The starting design is a 73-residue minibinder that lays two helices, joined by a loop, against a four-helix bundle protein from Bacteroidota.

Target sequence: MEYIELEVWKESRIWVNNLYEITKKFPKDELYRLTSQMRRSAVSIPSNIAEGCGRRTSADTIQFLHVSRGSLYELETQLYLALDQNYVETEKHQILLSQILKCKKLLNGFINYYKIDKL

Starting binder sequence: MSEEDIERVKELEKELAESKKHLQSSKEAYERVLAKRKDNEGTKKLLKAINNHIEFYGEDIKNLEEYIKKIKQ

The predicted pose of the binder on its target:
């Protein structure tokens, strides 16, 4: 279980860096709109994973993991908005979607582990 | 069902609705890409990536429905 926790945190950091590089290319008028929203959503994911790992109860842990998953859903939506505006090259977009999916699968596995403890 | 089971089902039904919402959103994104992008290798990879998200939500929905069914037994 500690391996899974480490893996999801590592994976989230890798694509957050990629997201920052991609959003540098967004139009300047998006800086305080889509760019900032996507970067905030992206940072929230590893931050809430780390916070959940520091909690004393499974109930507290799973709540933070749900916040991370919600931020992943927000980011996924924001990526589709960026795709619709042609802000991101098609190849870079599919790579980021694939990275997010890996993180989402790991996070769901992590959440389900703590759900079993509560059941 | 116990009071705890009733609340658990309510939470799972909320997750199920959320996953169904994201499944639909992913399908709509797939269709927009298919309609608006050139049919090349990059587009095919992008469609595949979106389809993998569609599959993820499909599996999540299936698992949630099974879980709810077991609690209601």
């Amino acid at each position: 279980m500690e391996y899974i926790e480490l893996e999801v945190w590592k994976e989230s950091r890798i694509w957050v860096n990629n997201l920052y590089e991609i959003t540098k290319k967004f139009p300047k008028d998006e800086l305080y709109r889509l760019t900032s929203q996507m970067r905030r959503s992206a940072v929230s994911i590893p931050s809430n994973i780390a916070e959940g790992c520091g909690r004393r109860t499974s109930a507290d842990t799973i709540q933070f993991l749900h916040v991370s998953r919600g931020s992943l859903y927000e980011l996924e939506t924001q990526l589709y908005l960026a795709l619709d505006q042609n802000y991101v090259e098609t190849e870079k977009h599919q790579i980021l979607l694939s990275q997010i999916l890996k993180c989402k699968k790991l996070l769901n596995g992590f959440i389900n582990y703590y759900k079993i403890d509560k059941l | 069902m116990s009071e705890e089971d009733i609340e658990r089902v309510k939470e799972l039904e909320k997750e199920l609705a959320e996953s169904k919402k994201h499944l639909q959103s992913s399908k709509e994104a797939y269709e927009r890409v298919l309609a608006k992008r050139k049919d090349n290798e990059g587009t095919k990879k992008l469609l595949k990536a979106i389809n993998n998200h569609i599959e993820f939500y499909g599996e999540d929905i299936k698992n949630l429905e099974e879980y709810i069914k077991k609690i209601k037994q």

The binder's first helix runs past the target's Arg69, Tyr73, Glu76, Tyr80 and Asp84. Its second helix covers the target's Leu97 and Leu101 and reaches both Glu76 and Lys104.

All structures and outcomes here come from computation, not from measurements of binding. Each variant makes a replacement in the best design so far, called the template, and is compared with it.

## Phe56→Leu

Phe56, on the binder's second helix, rests against the target's Leu101, Lys104, Lys105 and Asn108. What happens with leucine in its place?

Prediction: The variant is a poorer predicted binder. Leucine keeps the other partners but no longer reaches Asn108, and a new salt bridge from binder Lys45 to target Glu91 does not compensate. The broad aromatic ring probably covers this patch more fully.

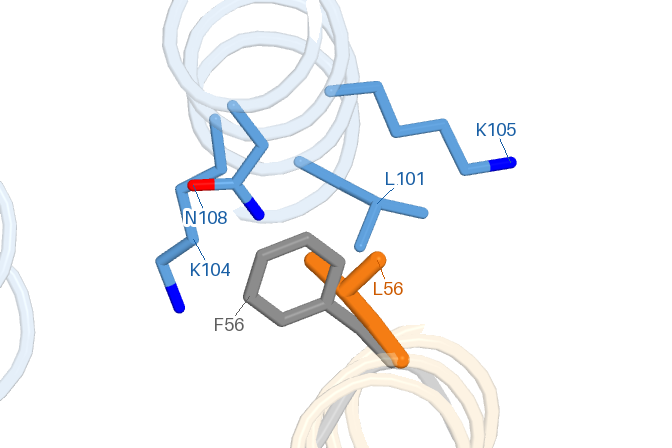
Phe56→Leu, with the old side chain in gray, the new one in orange, and target Leu101, Lys104, Lys105 and Asn108 in blue. Throughout, dashed lines are the polar contacts of just the one model drawn; a bond that most other predictions lack is treated as absent in the text.

## Arg37→Gln

From the binder's loop, Arg37 hydrogen-bonds to the target's Asn86, Thr90 and Leu83 backbone. How does the shorter, neutral glutamine compare?

Prediction: Predicted binding is essentially unchanged. Gln37 only grazes Thr90, while binder Lys36 gains a hydrogen bond to the backbone of target Asp84. That bond may offset the loss, or the arginine's bonds may be worth little. The template keeps Arg37.

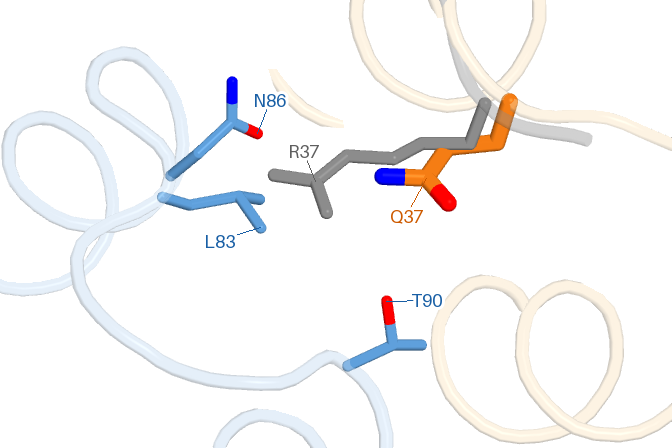
Arg37→Gln beside target Leu83, Asn86 and Thr90.

## Arg32→Asp

Arg32, on the binder's first helix, lies against target Asp84 and forms a salt bridge with it. What does aspartate do here?

Prediction: Predicted affinity decreases sharply, and the binder cannot be placed reliably on the target. The likely cause is that the replacement removes a salt bridge and sets one negative charge near another.

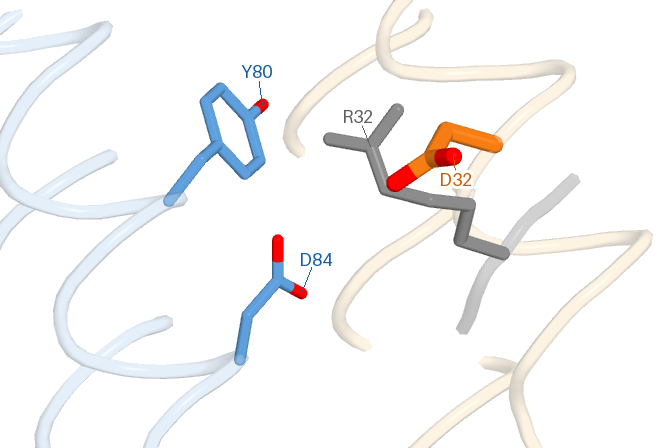
Arg32→Asp with target Tyr80 and Asp84.

## Ala29→Met

The small Ala29 on the binder's first helix touches target Tyr80. How does a longer hydrophobic side chain, methionine, fare?

Prediction: This variant ranks worse. Met29 reaches target Leu83 as well as Tyr80, but binder Arg32 loses its packing against target Asp84, and binder Ile50 loses touch with Tyr80. The added bulk seems to win a contact at the expense of its neighbours' fit.

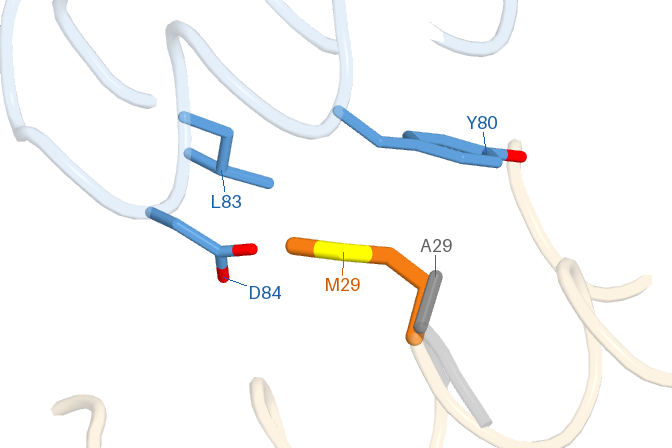
Ala29→Met near target Tyr80, Leu83 and Asp84.

## His22→Glu

His22, on the binder's first helix, sits against the ring of target Tyr73. What follows when it becomes a negatively charged glutamate?

Prediction: Predicted binding is greatly reduced, with no dependable model of the complex. Glutamate has no ring to lay against the tyrosine, and its charge may be costly to shield from water.

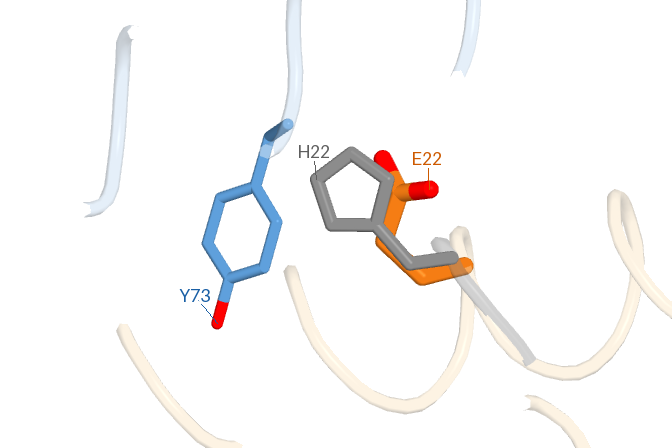
His22→Glu beside target Tyr73, with the variant laid onto the template's pose.

## Tyr57→Lys

On the binder's second helix, Tyr57 presses against target Tyr73 and Glu76 and hydrogen-bonds to Glu76 and Lys104. What is the effect of lysine?

Prediction: The replacement is predicted to impair binding severely, leaving the binder's position uncertain. Lysine could in principle pair with Glu76, but it gives up both ring and hydroxyl and may be repelled by Lys104.

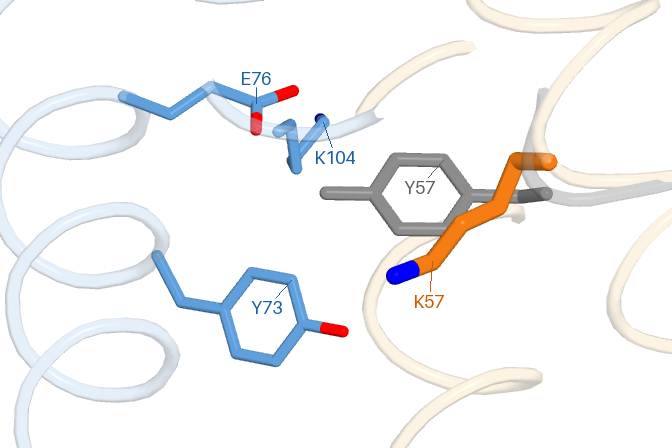
Tyr57→Lys overlaid on the template's pose, with target Tyr73, Glu76 and Lys104.

## His53→Tyr

His53, a turn away on the same binder helix, hydrogen-bonds to the target's Glu76, Lys104 and Leu97 backbone, and nestles against Leu97, Ile100 and Leu101. How does the site respond to tyrosine?

Prediction: The variant ranks far worse, and no trustworthy bound arrangement emerges. Histidine is already closely surrounded, so the larger ring probably does not fit.

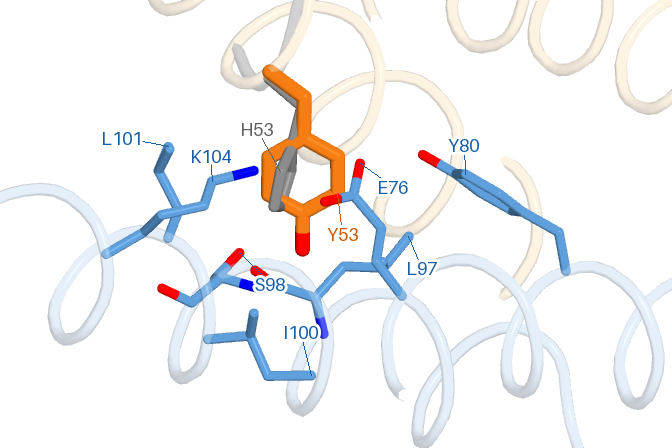
His53→Tyr overlaid on the template's pose, among target residues including Glu76, Leu97, Ile100, Leu101 and Lys104.

## Tyr67→Arg

Tyr67, near the end of the binder's second helix, only brushes target Leu119. What comes of making it arginine?

Prediction: Predicted affinity decreases steeply, and the complex is no longer modelled with confidence. So slight a contact does not explain this. The tyrosine might help hold the binder's own helices together, but that is a guess.

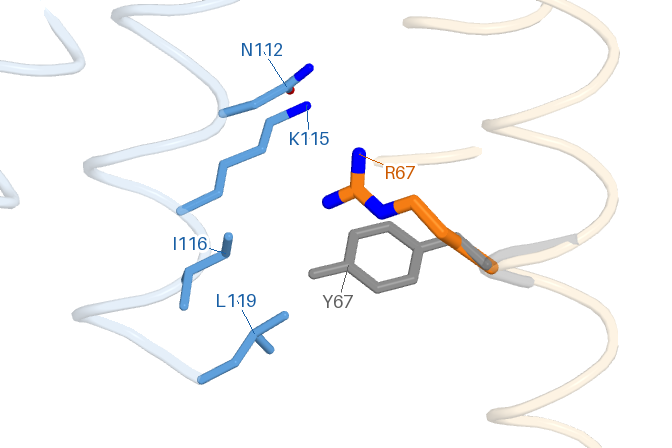
Tyr67→Arg overlaid on the template's pose, with target Asn112, Lys115, Ile116 and Leu119.

## His22→Lys

Binder His22 still leans on target Tyr73. Does a positive lysine behave differently from the negative glutamate?

Prediction: This too is a much poorer predicted binder, without a reliable placement on the target. Since both charges fare badly, the loss of the flat ring is a likelier cause than the sign of the charge.

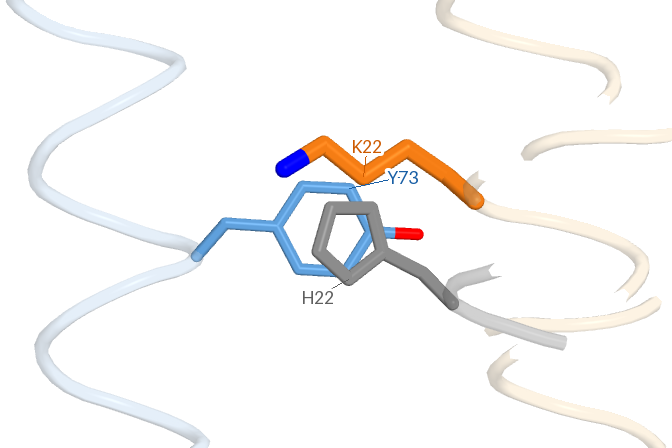
His22→Lys next to target Tyr73.

## His53→Ser

Binder His53 links target Glu76 and Lys104 while touching Leu97, Ile100 and Leu101. What happens when it shrinks to serine?

Prediction: Predicted binding is improved, and this variant becomes the template. Ser53 gives up the hydrophobic contacts and the bond to the Leu97 backbone, yet still hydrogen-bonds to Glu76 and Lys104. On the first helix, binder Ser25 gains a hydrogen bond to target Thr77, binder Ser26 switches its bond from Glu76 to target Tyr80, and binder Glu15 settles against target Arg69. A smaller side chain that does the same polar job may let both helices seat more comfortably.

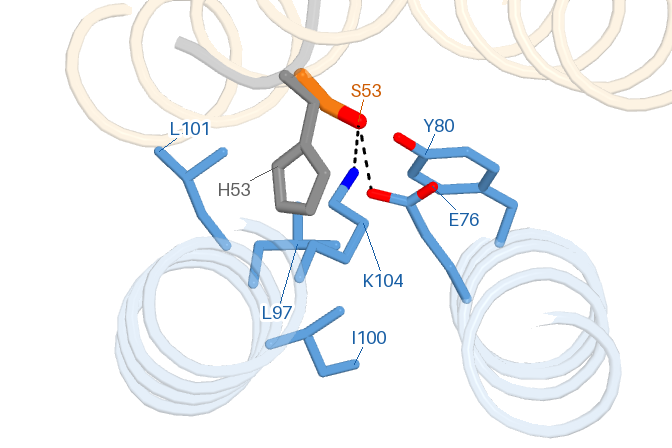
His53→Ser with target Glu76, Tyr80, Leu97, Ile100, Leu101 and Lys104.

## Arg37→Asn

In the new template, loop residue Arg37 retains its hydrogen bonds to the target's Leu83 backbone, Asn86 and Thr90. What does asparagine change?

Prediction: The variant ranks about the same and is not carried forward. Asn37 makes no lasting contact with the target, and binder Glu15 loses its packing against target Arg69. The loop's hydrogen bonds appear to add little, perhaps because water can satisfy the same groups.

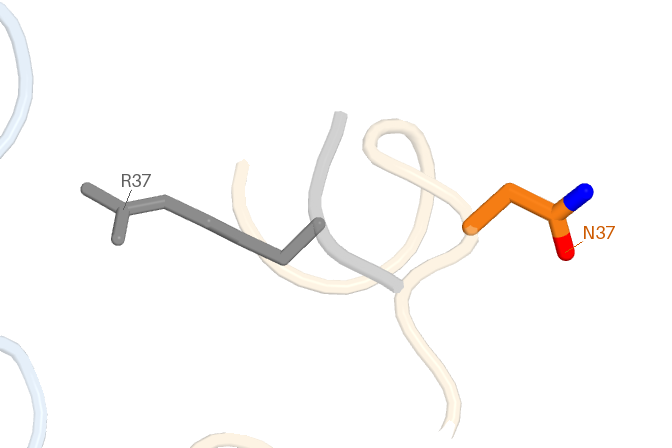
Arg37→Asn, with the old binder laid onto the new pose and no target residue close enough to draw.

## Arg37→Lys

Lysine shares arginine's charge but lacks the branched tip available to binder Arg37 as it bonds to target Leu83, Asn86 and Thr90. How does this replacement rank?

Prediction: Once again, predicted binding is about unchanged, and Arg37 stays. Lys37 finds no stable partner, and the same packing of binder Glu15 on target Arg69 is lost. Neither charge nor reach seems to count for much at this position.

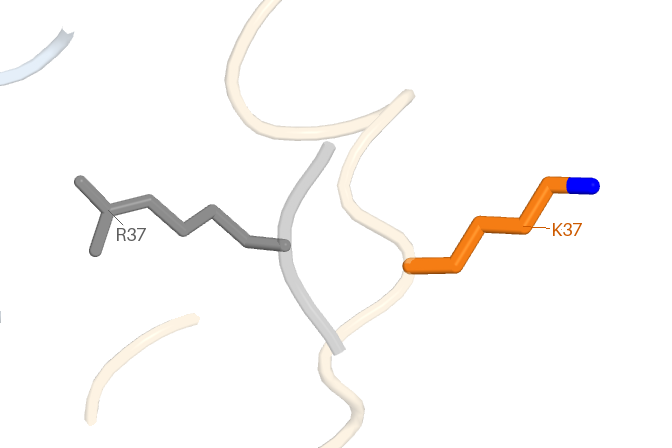
Arg37→Lys, with the old binder laid onto the new pose and no target residue within drawing range.

## His22→Tyr

In the current template, His22 lies against target Tyr73 and hydrogen-bonds to its backbone and to target Thr77. What does tyrosine do in this spot?

Prediction: The replacement is predicted to improve binding, and Tyr22 joins Ser53 in the template. It lacks histidine's hydrogen bonds but rests against both Tyr73 and target Glu74. A larger aromatic face plausibly outweighs those bonds, which also fits the poor showing of glutamate and lysine.

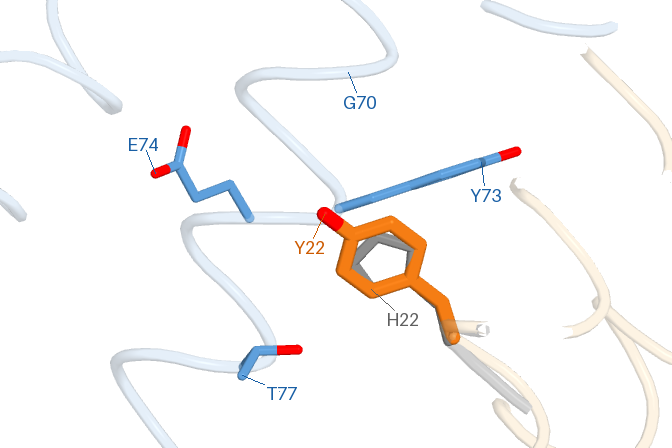
His22→Tyr with target Gly70, Tyr73, Glu74 and Thr77.

## Phe56→Asp

Binder Phe56 now touches target Tyr73 along with Leu101, Lys104, Lys105 and Asn108. How does a negatively charged aspartate fare in this mixed patch?

Prediction: Predicted binding is strongly reduced. Asp56 still touches Leu101, and both it and binder Asp60 form salt bridges with Lys104, against which binder Tyr57 now packs. However, the ring's other contacts vanish, and binder Ser25 and Ser26 let go of target Thr77 and Tyr80. As leucine suggested, this site seems to need broad nonpolar coverage, which charge pairing does not replace.

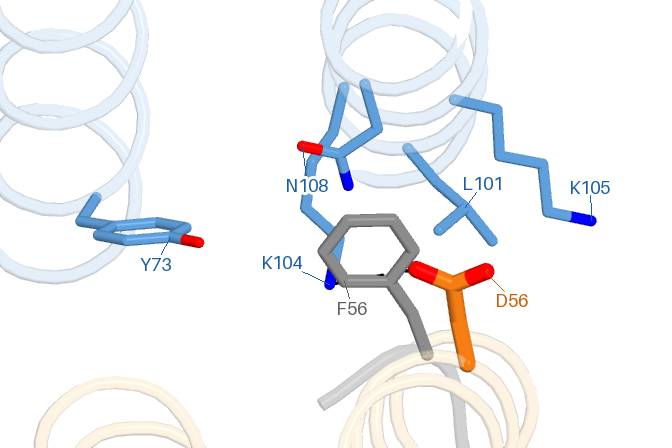
Phe56→Asp with target Tyr73, Leu101, Lys104, Lys105 and Asn108.

## Ser26→Thr

Ser26, on the binder's first helix, both touches and hydrogen-bonds to target Tyr80. Does threonine's extra methyl group make a difference?

Prediction: Predicted affinity stays roughly level, and the template keeps serine. Thr26 remains against Tyr80 without the hydrogen bond, and binder Ser25 loses its bond to target Thr77. Either these bonds contribute little or the methyl group makes up for them.

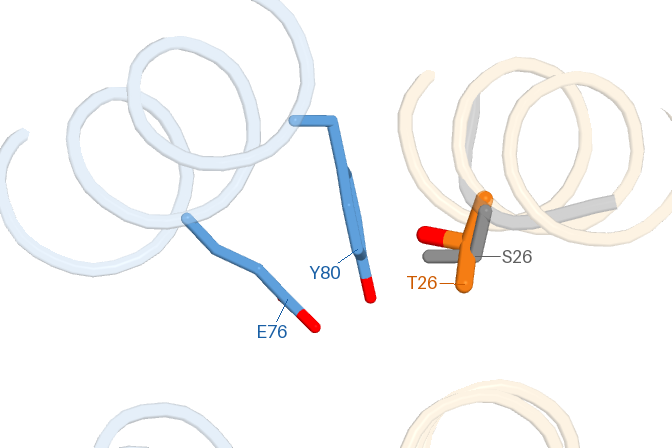
Ser26→Thr near target Glu76 and Tyr80.

## Glu15→Lys

Glu15, on the binder's first helix, lies against target His66 and forms salt bridges with target Arg69 and Lys115. What happens when its charge is reversed?

Prediction: The result is a far poorer predicted binder whose bound position is uncertain. Lysine cannot make those salt bridges and is probably repelled by both former partners.

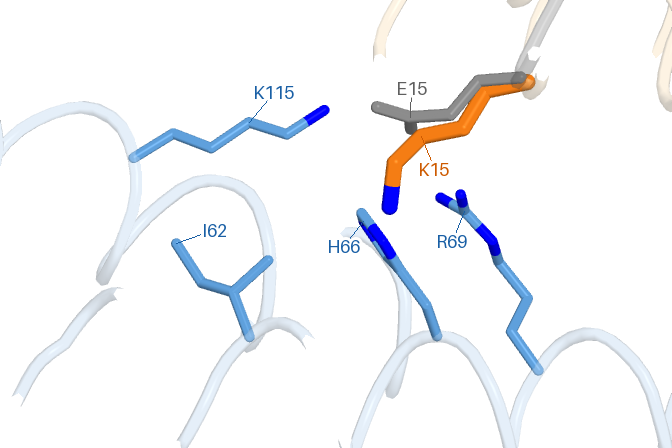
Glu15→Lys overlaid on the template's pose, with target Ile62, His66, Arg69 and Lys115.

## Tyr22→Val

Binder Tyr22 covers target Tyr73 and Glu74. How does the compact, hydrophobic valine compare?

Prediction: It ranks far worse and yields no convincing model of the complex. Hydrophobicity alone is apparently not enough here. Valine lacks the reach and flat face of a ring, and its branched shape is also less suited to a helix.

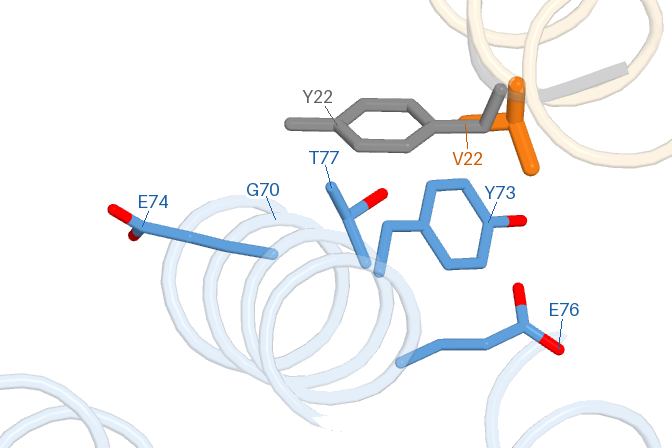
Tyr22→Val overlaid on the template's pose, with target Gly70, Tyr73, Glu74, Glu76 and Thr77.

## Glu4→Ile

Glu4, at the beginning of the binder's first helix, has no persistent contact with the target. What does isoleucine bring?

Prediction: Predicted binding is effectively unchanged, so Glu4 remains. Ile4 does not engage the target either, which suggests that this position lies outside the working interface.

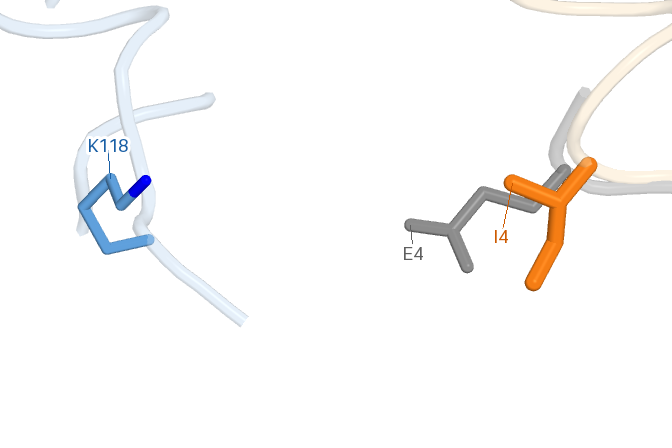
Glu4→Ile with target Lys118.

## What this target wants

The best design overall is His22→Tyr/His53→Ser, a far better predicted binder than the starting design, with a confidently modelled interface.

Final binder sequence: MSEEDIERVKELEKELAESKKYLQSSKEAYERVLAKRKDNEGTKKLLKAINNSIEFYGEDIKNLEEYIKKIKQ

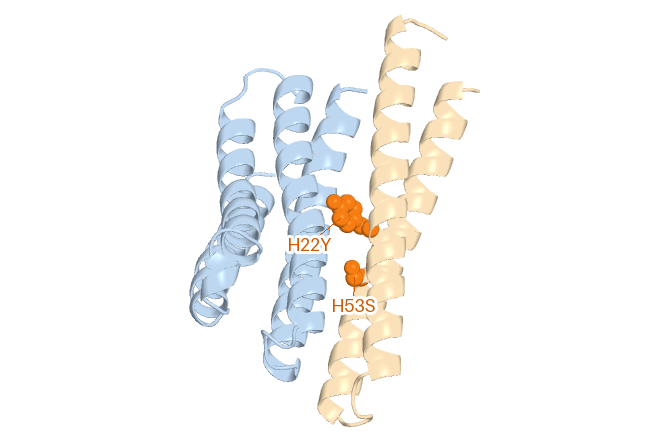
The final complex, with the target in pale blue, the binder in pale orange, and the side chains from His22→Tyr/His53→Ser as orange spheres.

At the centre of the interface, the predictions favor aromatic side chains around a small polar one. Binder position 22 needs a ring against target Tyr73, with tyrosine ahead of histidine and glutamate, lysine and valine far behind. Binder Phe56 suits the patch around target Leu101 and Lys104 better than leucine and much better than aspartate. Binder Tyr57 and Ser53 each hydrogen-bond to target Glu76 and Lys104, and the predictions argue strongly against lysine at 57 or a bulky tyrosine at 53. Position 29, facing target Tyr80, also does better small, as alanine rather than methionine.

On either side of this centre, the predictions favor complementary charges: binder Glu15 opposite target Arg69 and Lys115, and binder Arg32 opposite target Asp84. Reversing either is very costly. Binder Tyr67 is also worth keeping, although its contacts do not show why, while positions 4, 26 and 37 tolerate the replacements tried. The changes to avoid are those that remove the central rings, crowd the small positions, or bring like charges together.